# Minibinder design against a Mesorhizobium CoA-transferase

The target was crotonobetainyl-CoA:carnitine CoA-transferase from an unclassified Mesorhizobium.

Target sequence, possibly one domain of the protein: MHDEYDLQRFVSAQDPVYDDALAILRQGMMCTPYMEFIFPRLATRRSGTAPEPYSITSLDEASAYLSFPILGGRYRECVGTLQRLSGLSARAVFGEVDAKKLHASLTLFSEASNDEFLLETIFDVWFDGLLDEETMNDLYLIS

Starting minibinder sequence: LISLDQGVQAIKRIRRTADSHPPLGVKHRLERYYNNTLPQLTPANRERAKAVALEAADEGIAQAGKDGNPALREVFIEFRRLLLQ

Co-folded model of the target and the binder:
């Protein structure tokens, strides 16, 4: 069996810290030091720099990530934890930078899922039902 | 199985956000709704949710016409066709 996207890089990054990251989320805080590999985002447009090591390059990679048993399970566990938190807007609770990063990650994986209820409804909890426009444009307007 | 309210809210979320998103992304979400969300309802609740989805399609067609967005208008026209087949 071949890991075409090298998704093992995420497992390796997460294993030493996953329980800590989840505990931070359960306290109603963003796992800021670990966000890049706990809530991965679509790769930014290239500007002559190397791709970030934990960026996702396509919907197909995001779909493979969700189908990868430990990664998909962890992602859903983290999103379920966020869904159970009550409160204000994501910006008010997590700060603007982390809220934007979270919004981008959730949008990518919602688009990669097969209409999974958890990944669709999280936007009503934290983002007024809105998807991240930059991520949607990058996914669907890139030539 | 999902509840009627879950099926209705899913299409309302798509309608509420569609006008600010790329037409192909809206198409993807509408096809997913038709193929995955509707079948998770009981037959009776599916028909009720389809009625709400038809209203959302008609609203989407009208708003995309007013916005001068023919690609999005065609997306909602095709969704309407799927619902009525």
């Amino acid at each position: 069996m071949h890991d075409e996207y090298d998704l093992q890089r995420f497992v390796s990054a997460q294993d030493p810290v996953y329980d800590d990251a989840l505990a931070i989320l359960r306290q109603g805080m963003m796992c800021t030091p670990y966000m890049e590999f706990i809530f991965p985002r679509l790769a930014t447009r290239r500007s002559g720099t190397a791709p970030e090591p934990y960026s996702i390059t396509s919907l197909d990679e995001a779909s493979a990530y969700l189908s990868f048993p430990i990664l998909g399970g962890r992602y859903r566990e983290c999103v379920g934890t966020l869904q159970r938190l009550s409160g204000l807007s994501a910006r008010a609770v997590f700060g603007e930078v982390d809220a934007k990063k979270l919004h981008a990650s959730l949008t990518l994986f919602s688009e990669a899922s097969n209409d999974e209820f958890l990944l669709e409804t999280i936007f009503d909890v934290w983002f007024d039902g809105l998807l991240d426009e930059e991520t949607m444009n990058d996914l669907y307007l890139i030539s | 199985l999902i509840s009627l309210d879950q099926g209705v809210q899913a299409i309302k979320r798509i309608r509420r956000t569609a006008d600010s998103h790329p037409p192909l992304g809206v198409k993807h979400r509408l096809e997913r709704y038709y193929n995955n969300t509707l079948p998770q309802l009981t037959p009776a609740n599916r028909e009720r949710a389809k009625a709400v989805a038809l209203e959302a399609a008609d609203e989407g067609i009208a708003q995309a016409g007013k916005d001068g967005n023919p690609a999005l208008r065609e997306v909602f026209i095709e969704f309407r066709r799927l619902l009525l087949q």

Every structure and binding effect described here was predicted by computation, not measured.

Trial 1. The change p.Thr17Asn replaced a threonine in the binder's first helix that only grazed target Gly129. The variant came out ahead of the starting design in the prediction and became the incumbent, the design on which further changes were built. Asn17 hydrogen-bonded to the backbone of target Gly129 and Leu131 and lay against Leu131, while binder Arg13 and Ser20 gained contacts with target Glu120 and Glu133, respectively. The longer amide side chain probably reached loop backbone groups that threonine could not.

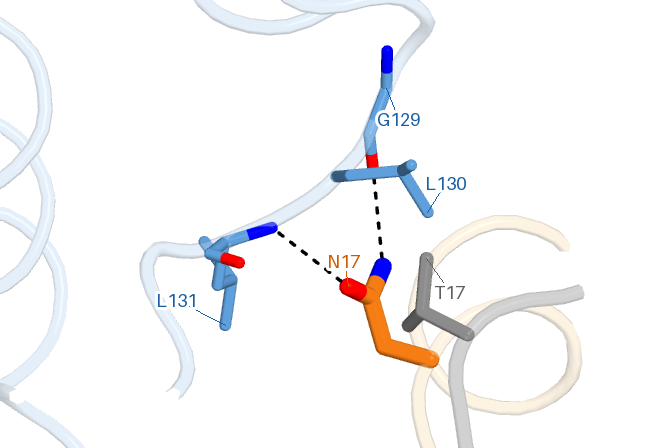
The change p.Thr17Asn, with the old side chain in gray, the new one in orange, and target Gly129, Leu130 and Leu131 in blue. Dashes in these pictures mark polar contacts in a single prediction; the description keeps to bonds found in a majority of the models.

Trial 2. In the binder's second helix, p.Gly25Ala added a methyl group where glycine had lightly touched target Met136 and Tyr140. Predicted binding was weaker, and the incumbent stayed. Ala25 rested on Tyr140, but binder Pro22 shifted from target Met136 to Asn137, and binder Arg32 lost its packing against target Asn114 and Asp115. The added bulk may have nudged the binder out of place.

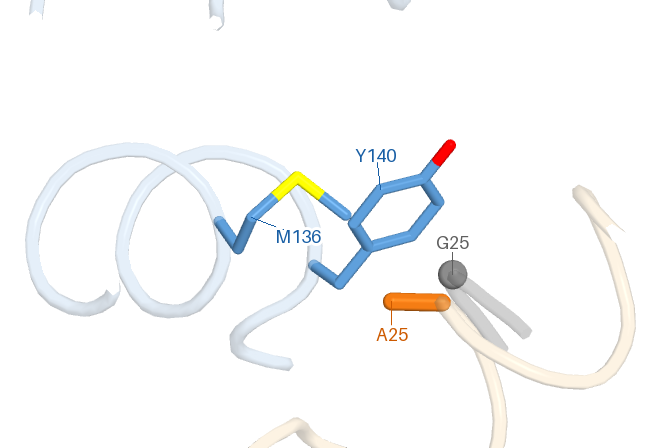
The change p.Gly25Ala beside target Met136 and Tyr140.

Trial 3. The change p.Arg32Ala shortened a second-helix arginine that hydrogen-bonded to the backbone of target Ser110, Glu111 and Ser113, lay along Ser113 to Asp115, and formed salt bridges with Asp115 and Glu120. The variant was a poorer predicted binder and was dropped. Ala32 kept only the packing against Asn114 and Asp115, so the missing charge and hydrogen bonds were the likely cost.

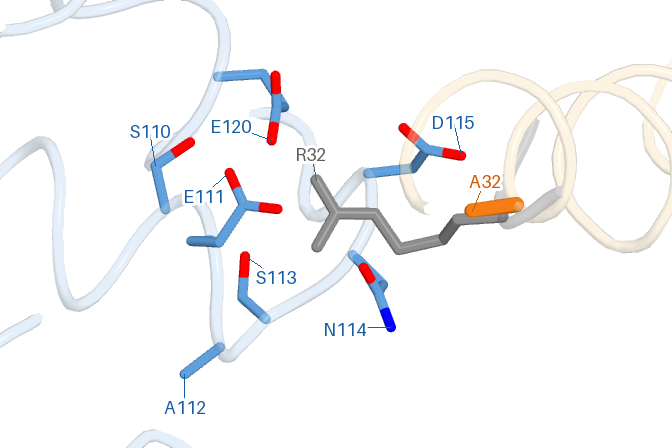
The change p.Arg32Ala with target Ser110 through Asp115, and Glu120.

Trial 4. In the loop between the binder's first two helices, p.Pro22Ser replaced a proline nestled against target Met136, Tyr140 and Leu141. The modelled interaction got much weaker, and proline was retained. No reliable bound arrangement emerged. Small, polar serine presumably offered neither the ring's fit to this hydrophobic patch nor its restraint on the loop.

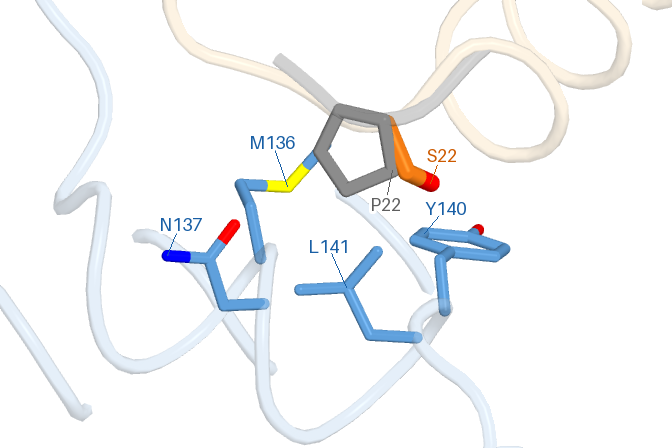
The p.Pro22Ser variant laid onto the earlier design's pose, near target Met136, Asn137, Tyr140 and Leu141.

Trial 5. The change p.Asn36Val replaced a second-helix asparagine that, in the incumbent, only brushed target Asn114. Predicted binding was about the same, and the change was not kept. Val36 was just as loosely engaged with Asn114, while binder Pro22 gained contact with target Asn137. The amide appeared to contribute little here.

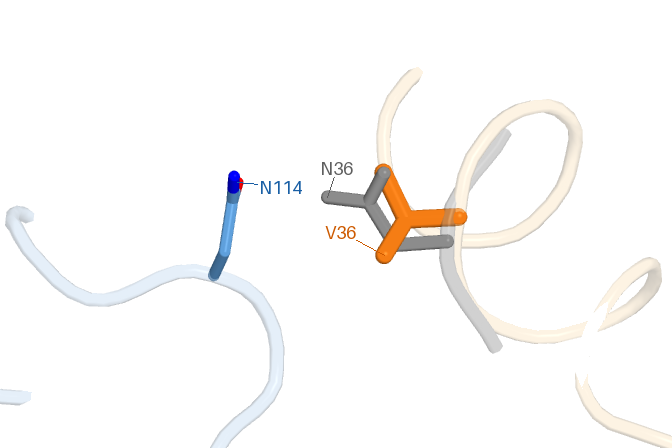
The change p.Asn36Val next to target Asn114.

Trial 6. With p.Arg29Trp, an aromatic side chain replaced a second-helix arginine that formed salt bridges with target Glu111 and Glu120, hydrogen-bonded to Ser110, and pressed against Glu111 and Leu131. The variant came out far behind in the prediction and was discarded. It could not be placed on the target with confidence. A bulky, neutral indole was probably ill suited to the space between two carboxylates.

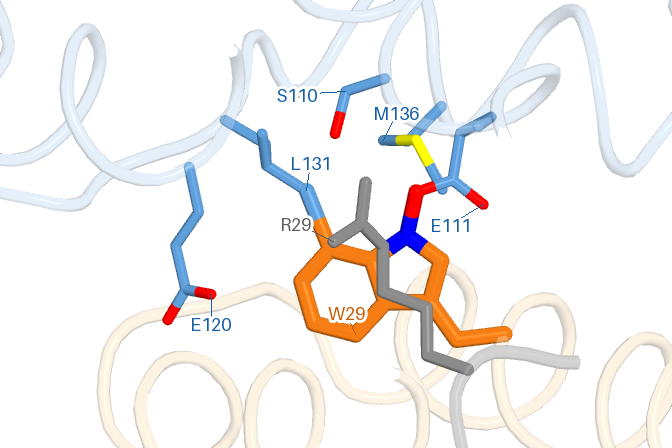
The change p.Arg29Trp among target Ser110, Glu111, Glu120, Leu131 and Met136.

Trial 7. At the same position, p.Arg29Lys substituted lysine for the arginine that engaged target Ser110, Glu111, Glu120 and Leu131. The modelled interaction got weaker, so arginine stayed. Lys29 preserved both salt bridges but lost the Ser110 and Leu131 contacts. Binder His28 also lost its hydrogen bond to Glu111, and binder Arg32 its packing against target Asn114. Charge alone seemed insufficient without arginine's reach and its broad, hydrogen-bonding guanidinium group.

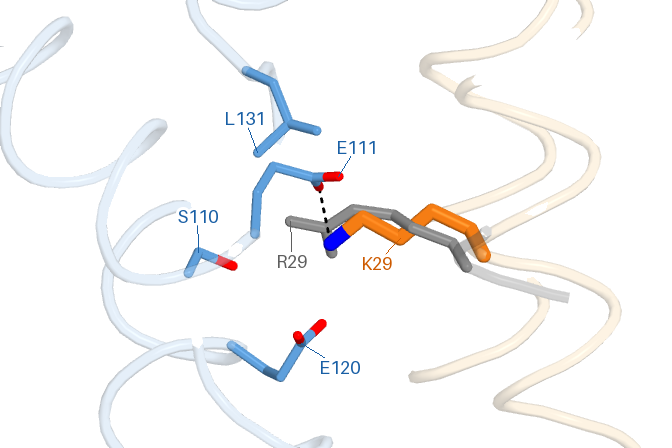
The change p.Arg29Lys among target Ser110, Glu111, Glu120 and Leu131.

Trial 8. The change p.Arg16Pro replaced a first-helix arginine that formed a salt bridge with target Asp124. This variant was a much poorer predicted binder and was set aside. Its position on the target was uncertain. The salt bridge was no longer possible, but proline also lacks the backbone NH that a helix needs, and it may have distorted this one.

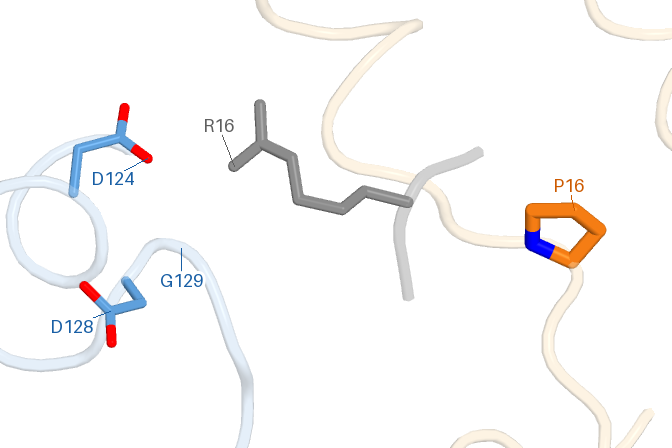
The p.Arg16Pro variant laid onto the earlier design's pose, near target Asp124, Asp128 and Gly129.

Trial 9. In the second helix, p.Tyr33His replaced a tyrosine in marginal contact with target Asp115. Predicted binding was stronger, and the design carrying Asn17 and His33 became the incumbent. His33 likewise only skimmed Asp115. Binder Pro22 gained packing against target Asn137, while binder Arg13 and Arg29 lost some of theirs. These contacts did not explain the improvement.

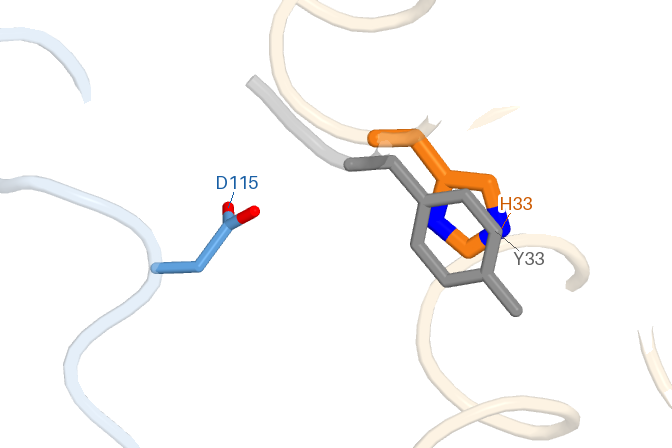
The change p.Tyr33His next to target Asp115.

Trial 10. The change p.Gly25Ala was repeated on the new incumbent, where the glycine still only grazed target Met136 and Tyr140. The variant came out about level in the prediction and was not adopted. Ala25 again met Tyr140, binder Arg29 regained contact with target Leu131, and no contacts were lost. The methyl group's cost apparently depended on the surrounding design, though it helped in neither.

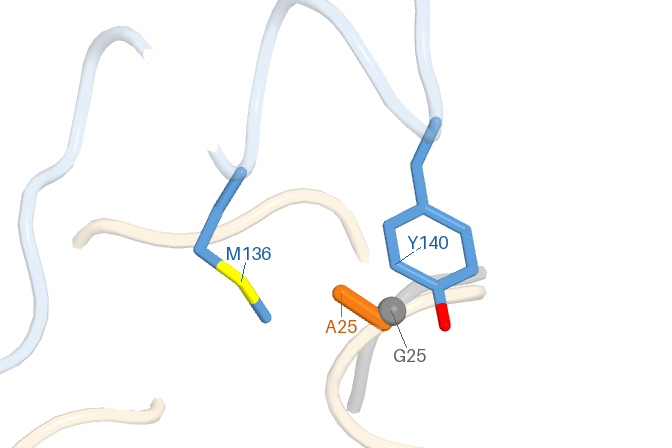
The change p.Gly25Ala with target Met136 and Tyr140.

Trial 11. The change p.Arg32Phe replaced the arginine that bonded to the backbone of target Ser110, Glu111 and Ser113 and paired with Asp115 and Glu120. Predicted binding was far weaker, leaving the incumbent in place. The model gave no dependable complex. Like alanine, phenylalanine could make none of those polar interactions, and its larger penalty may have come from forcing a bulky nonpolar ring into an acidic site.

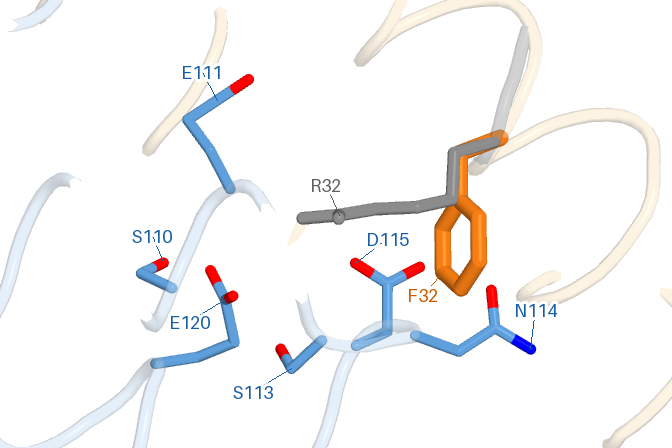
The p.Arg32Phe variant laid onto the earlier design's pose, near target Ser110, Glu111, Ser113, Asn114, Asp115 and Glu120.

Trial 12. In the first helix, p.Gly7Ala replaced a glycine that had no consistent contact with the target. The modelled interaction was essentially unchanged, and glycine was retained. Ala7 also stayed out of the interface. Binder Arg13 gained packing against target Glu120, and binder Arg16 lost its salt bridge to target Asp124. Alanine's greater preference for helices brought no evident benefit.

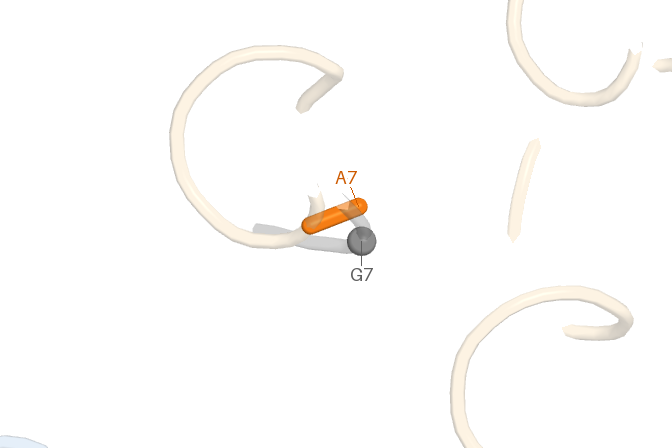
The change p.Gly7Ala, with no target residue close enough to be drawn.

Trial 13. With p.Pro22Lys, lysine replaced the loop proline that now sat against target Met136, Asn137, Tyr140 and Leu141. The variant fell far behind in the prediction and was dropped. As with serine, no trustworthy binding mode was found. Both a short and a long polar replacement had fared badly, suggesting that the site depended on proline's rigidity, its nonpolar ring, or both.

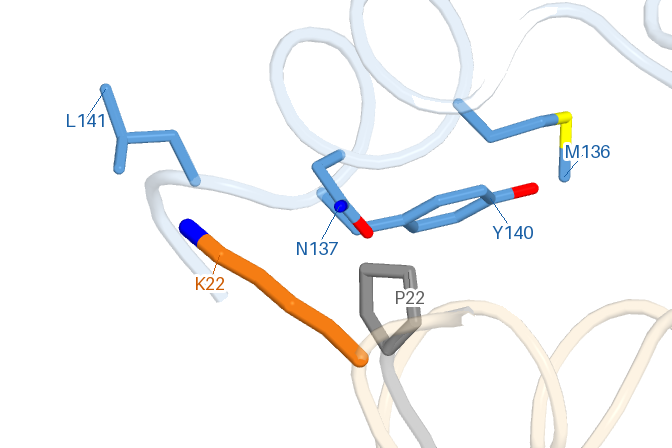
The change p.Pro22Lys beside target Met136, Asn137, Tyr140 and Leu141.

Trial 14. The change p.His28Phe replaced a second-helix histidine that hydrogen-bonded to target Glu111 and Tyr140. The result was a much poorer predicted binder, and histidine stayed. How the variant would sit on the target was unresolved. Phenylalanine kept a flat ring but had no nitrogens to donate or accept hydrogen bonds, which probably accounted for the loss.

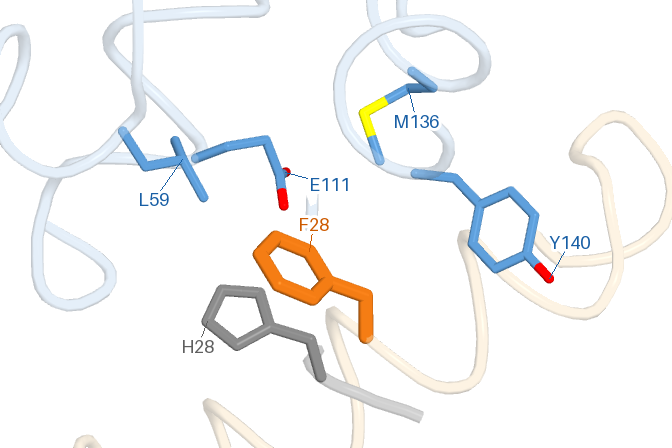
The change p.His28Phe among target Leu59, Glu111, Met136 and Tyr140.

Trial 15. In the binder's loop, p.His21Ile replaced a histidine lying against target Leu131, Glu133 and Met136. The modelled interaction got much stronger, and Ile21 joined Asn17 and His33 in the incumbent. Ile21 packed only against Met136, while binder Arg29 recovered its contact with Leu131. The contacts alone did not account for so large a gain. A branched hydrocarbon may have suited methionine better, and been easier to bury, than a polar imidazole.

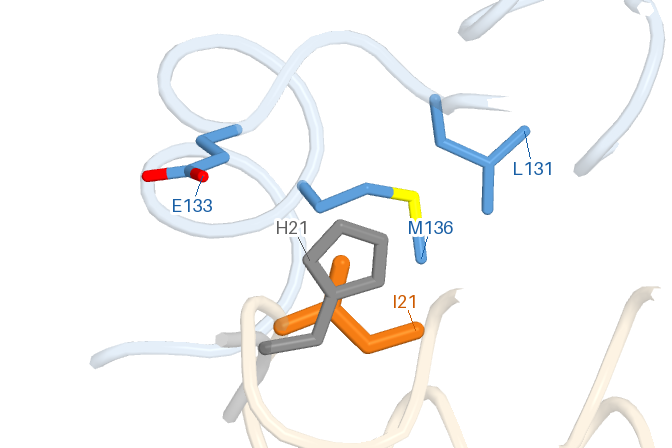
The change p.His21Ile beside target Leu131, Glu133 and Met136.

Trial 16. The change p.Asn17Arg replaced the asparagine that bonded to the backbone of target Gly129 and Leu131 and rested on Leu131. Predicted binding was weaker, so Asn17 was kept. Arg17 retained the Gly129 bond and Leu131 packing and added a salt bridge and a backbone hydrogen bond with target Glu120, but it lost the bond to Leu131. Nearby, binder Ile21 gained contact with Leu131 and binder Pro22 lost contact with target Asn137. Asparagine's advantage over both threonine and arginine probably lay in bonding to both loop residues at once.

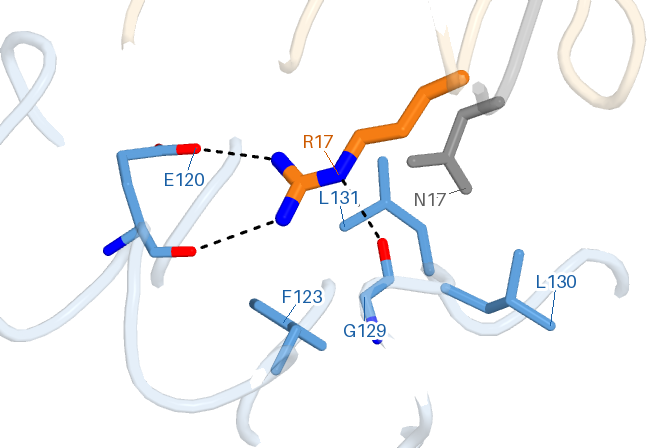
The change p.Asn17Arg among target Glu120, Phe123, Gly129, Leu130 and Leu131.

Trial 17. The change p.Arg16Val replaced the first-helix arginine, which by now leaned on target Leu130 and no longer paired with target Asp124. The variant was about as good a predicted binder as the incumbent and was not carried forward. Val16 scarcely reached Leu130. This tolerance suggested that proline's earlier penalty arose mainly from its effect on the helix, although the two changes were made in different incumbents.

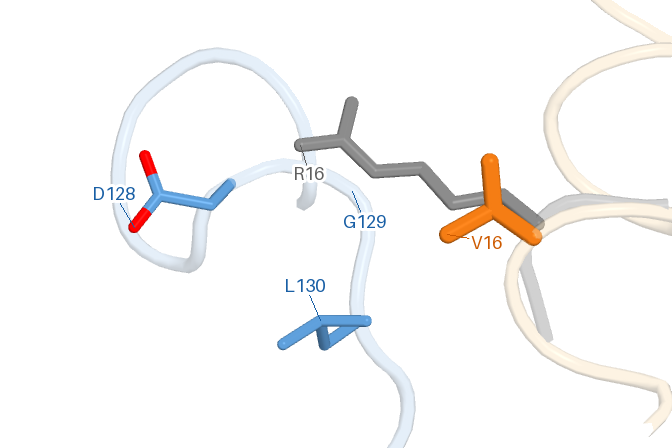
The change p.Arg16Val near target Asp128, Gly129 and Leu130.

Trial 18. In the second helix, p.Thr37His replaced a threonine that hydrogen-bonded to target Asp115. Predicted binding hardly moved, and the incumbent stood. His37 lay against target Asp115 and Phe117 and hydrogen-bonded to Glu120, while binder Ile2 reached Phe117 and binder Arg13 paired with Glu120. However, binder Arg29 lost its own salt bridge to Glu120, and binder Arg32 lost its bond to the backbone of target Glu111 and its packing against Asp115. Gains and losses apparently cancelled.

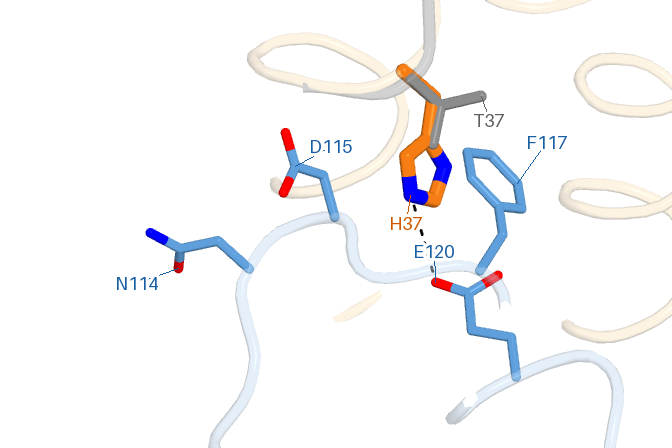
The change p.Thr37His among target Asn114, Asp115, Phe117 and Glu120.

The best design overall was that of trial 15, carrying p.Thr17Asn, p.His21Ile and p.Tyr33His. It came out far ahead of the starting design in the prediction, and its interface was modelled with confidence.

Final sequence: LISLDQGVQAIKRIRRNADSIPPLGVKHRLERHYNNTLPQLTPANRERAKAVALEAADEGIAQAGKDGNPALREVFIEFRRLLLQ

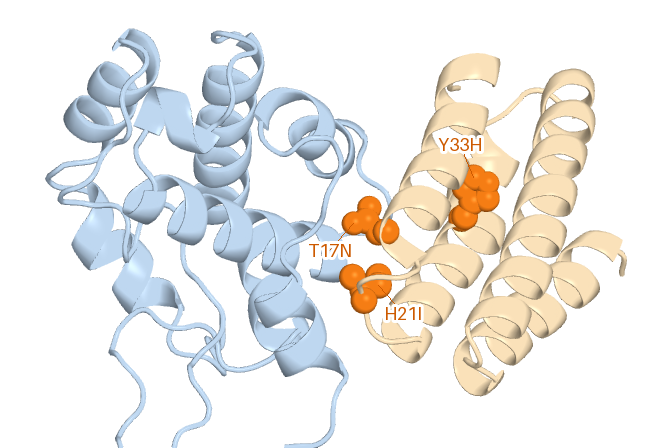
The whole final complex, with the target in pale blue, the binder in pale orange, and the side chains that differ from the start as orange spheres.

Against the target's acidic region around Glu111, Asp115 and Glu120, the predictions favored arginine at binder positions 29 and 32, supplying both charge and hydrogen bonds, and histidine at 28, linking target Glu111 and Tyr140. Against the target's hydrophobic patch of Met136, Tyr140 and Leu141, they favored a nonpolar binder loop with Ile21 and Pro22. The target backbone at Gly129 and Leu131 was best met by the amide of binder Asn17. Histidine was preferred to tyrosine at binder position 33, for reasons that remained unclear.

Binder positions 7, 16, 36 and 37 each tolerated a replacement without predicted gain, and alanine at 25 was at best neutral. The predictions most strongly disfavored large hydrophobic rings at 28, 29 and 32, polar replacements for Pro22, and proline at 16 in the first helix. Extra contacts offered no predicted advantage when they came at the expense of the hydrogen bonds and salt bridges made by binder Asn17, Arg29 and Arg32.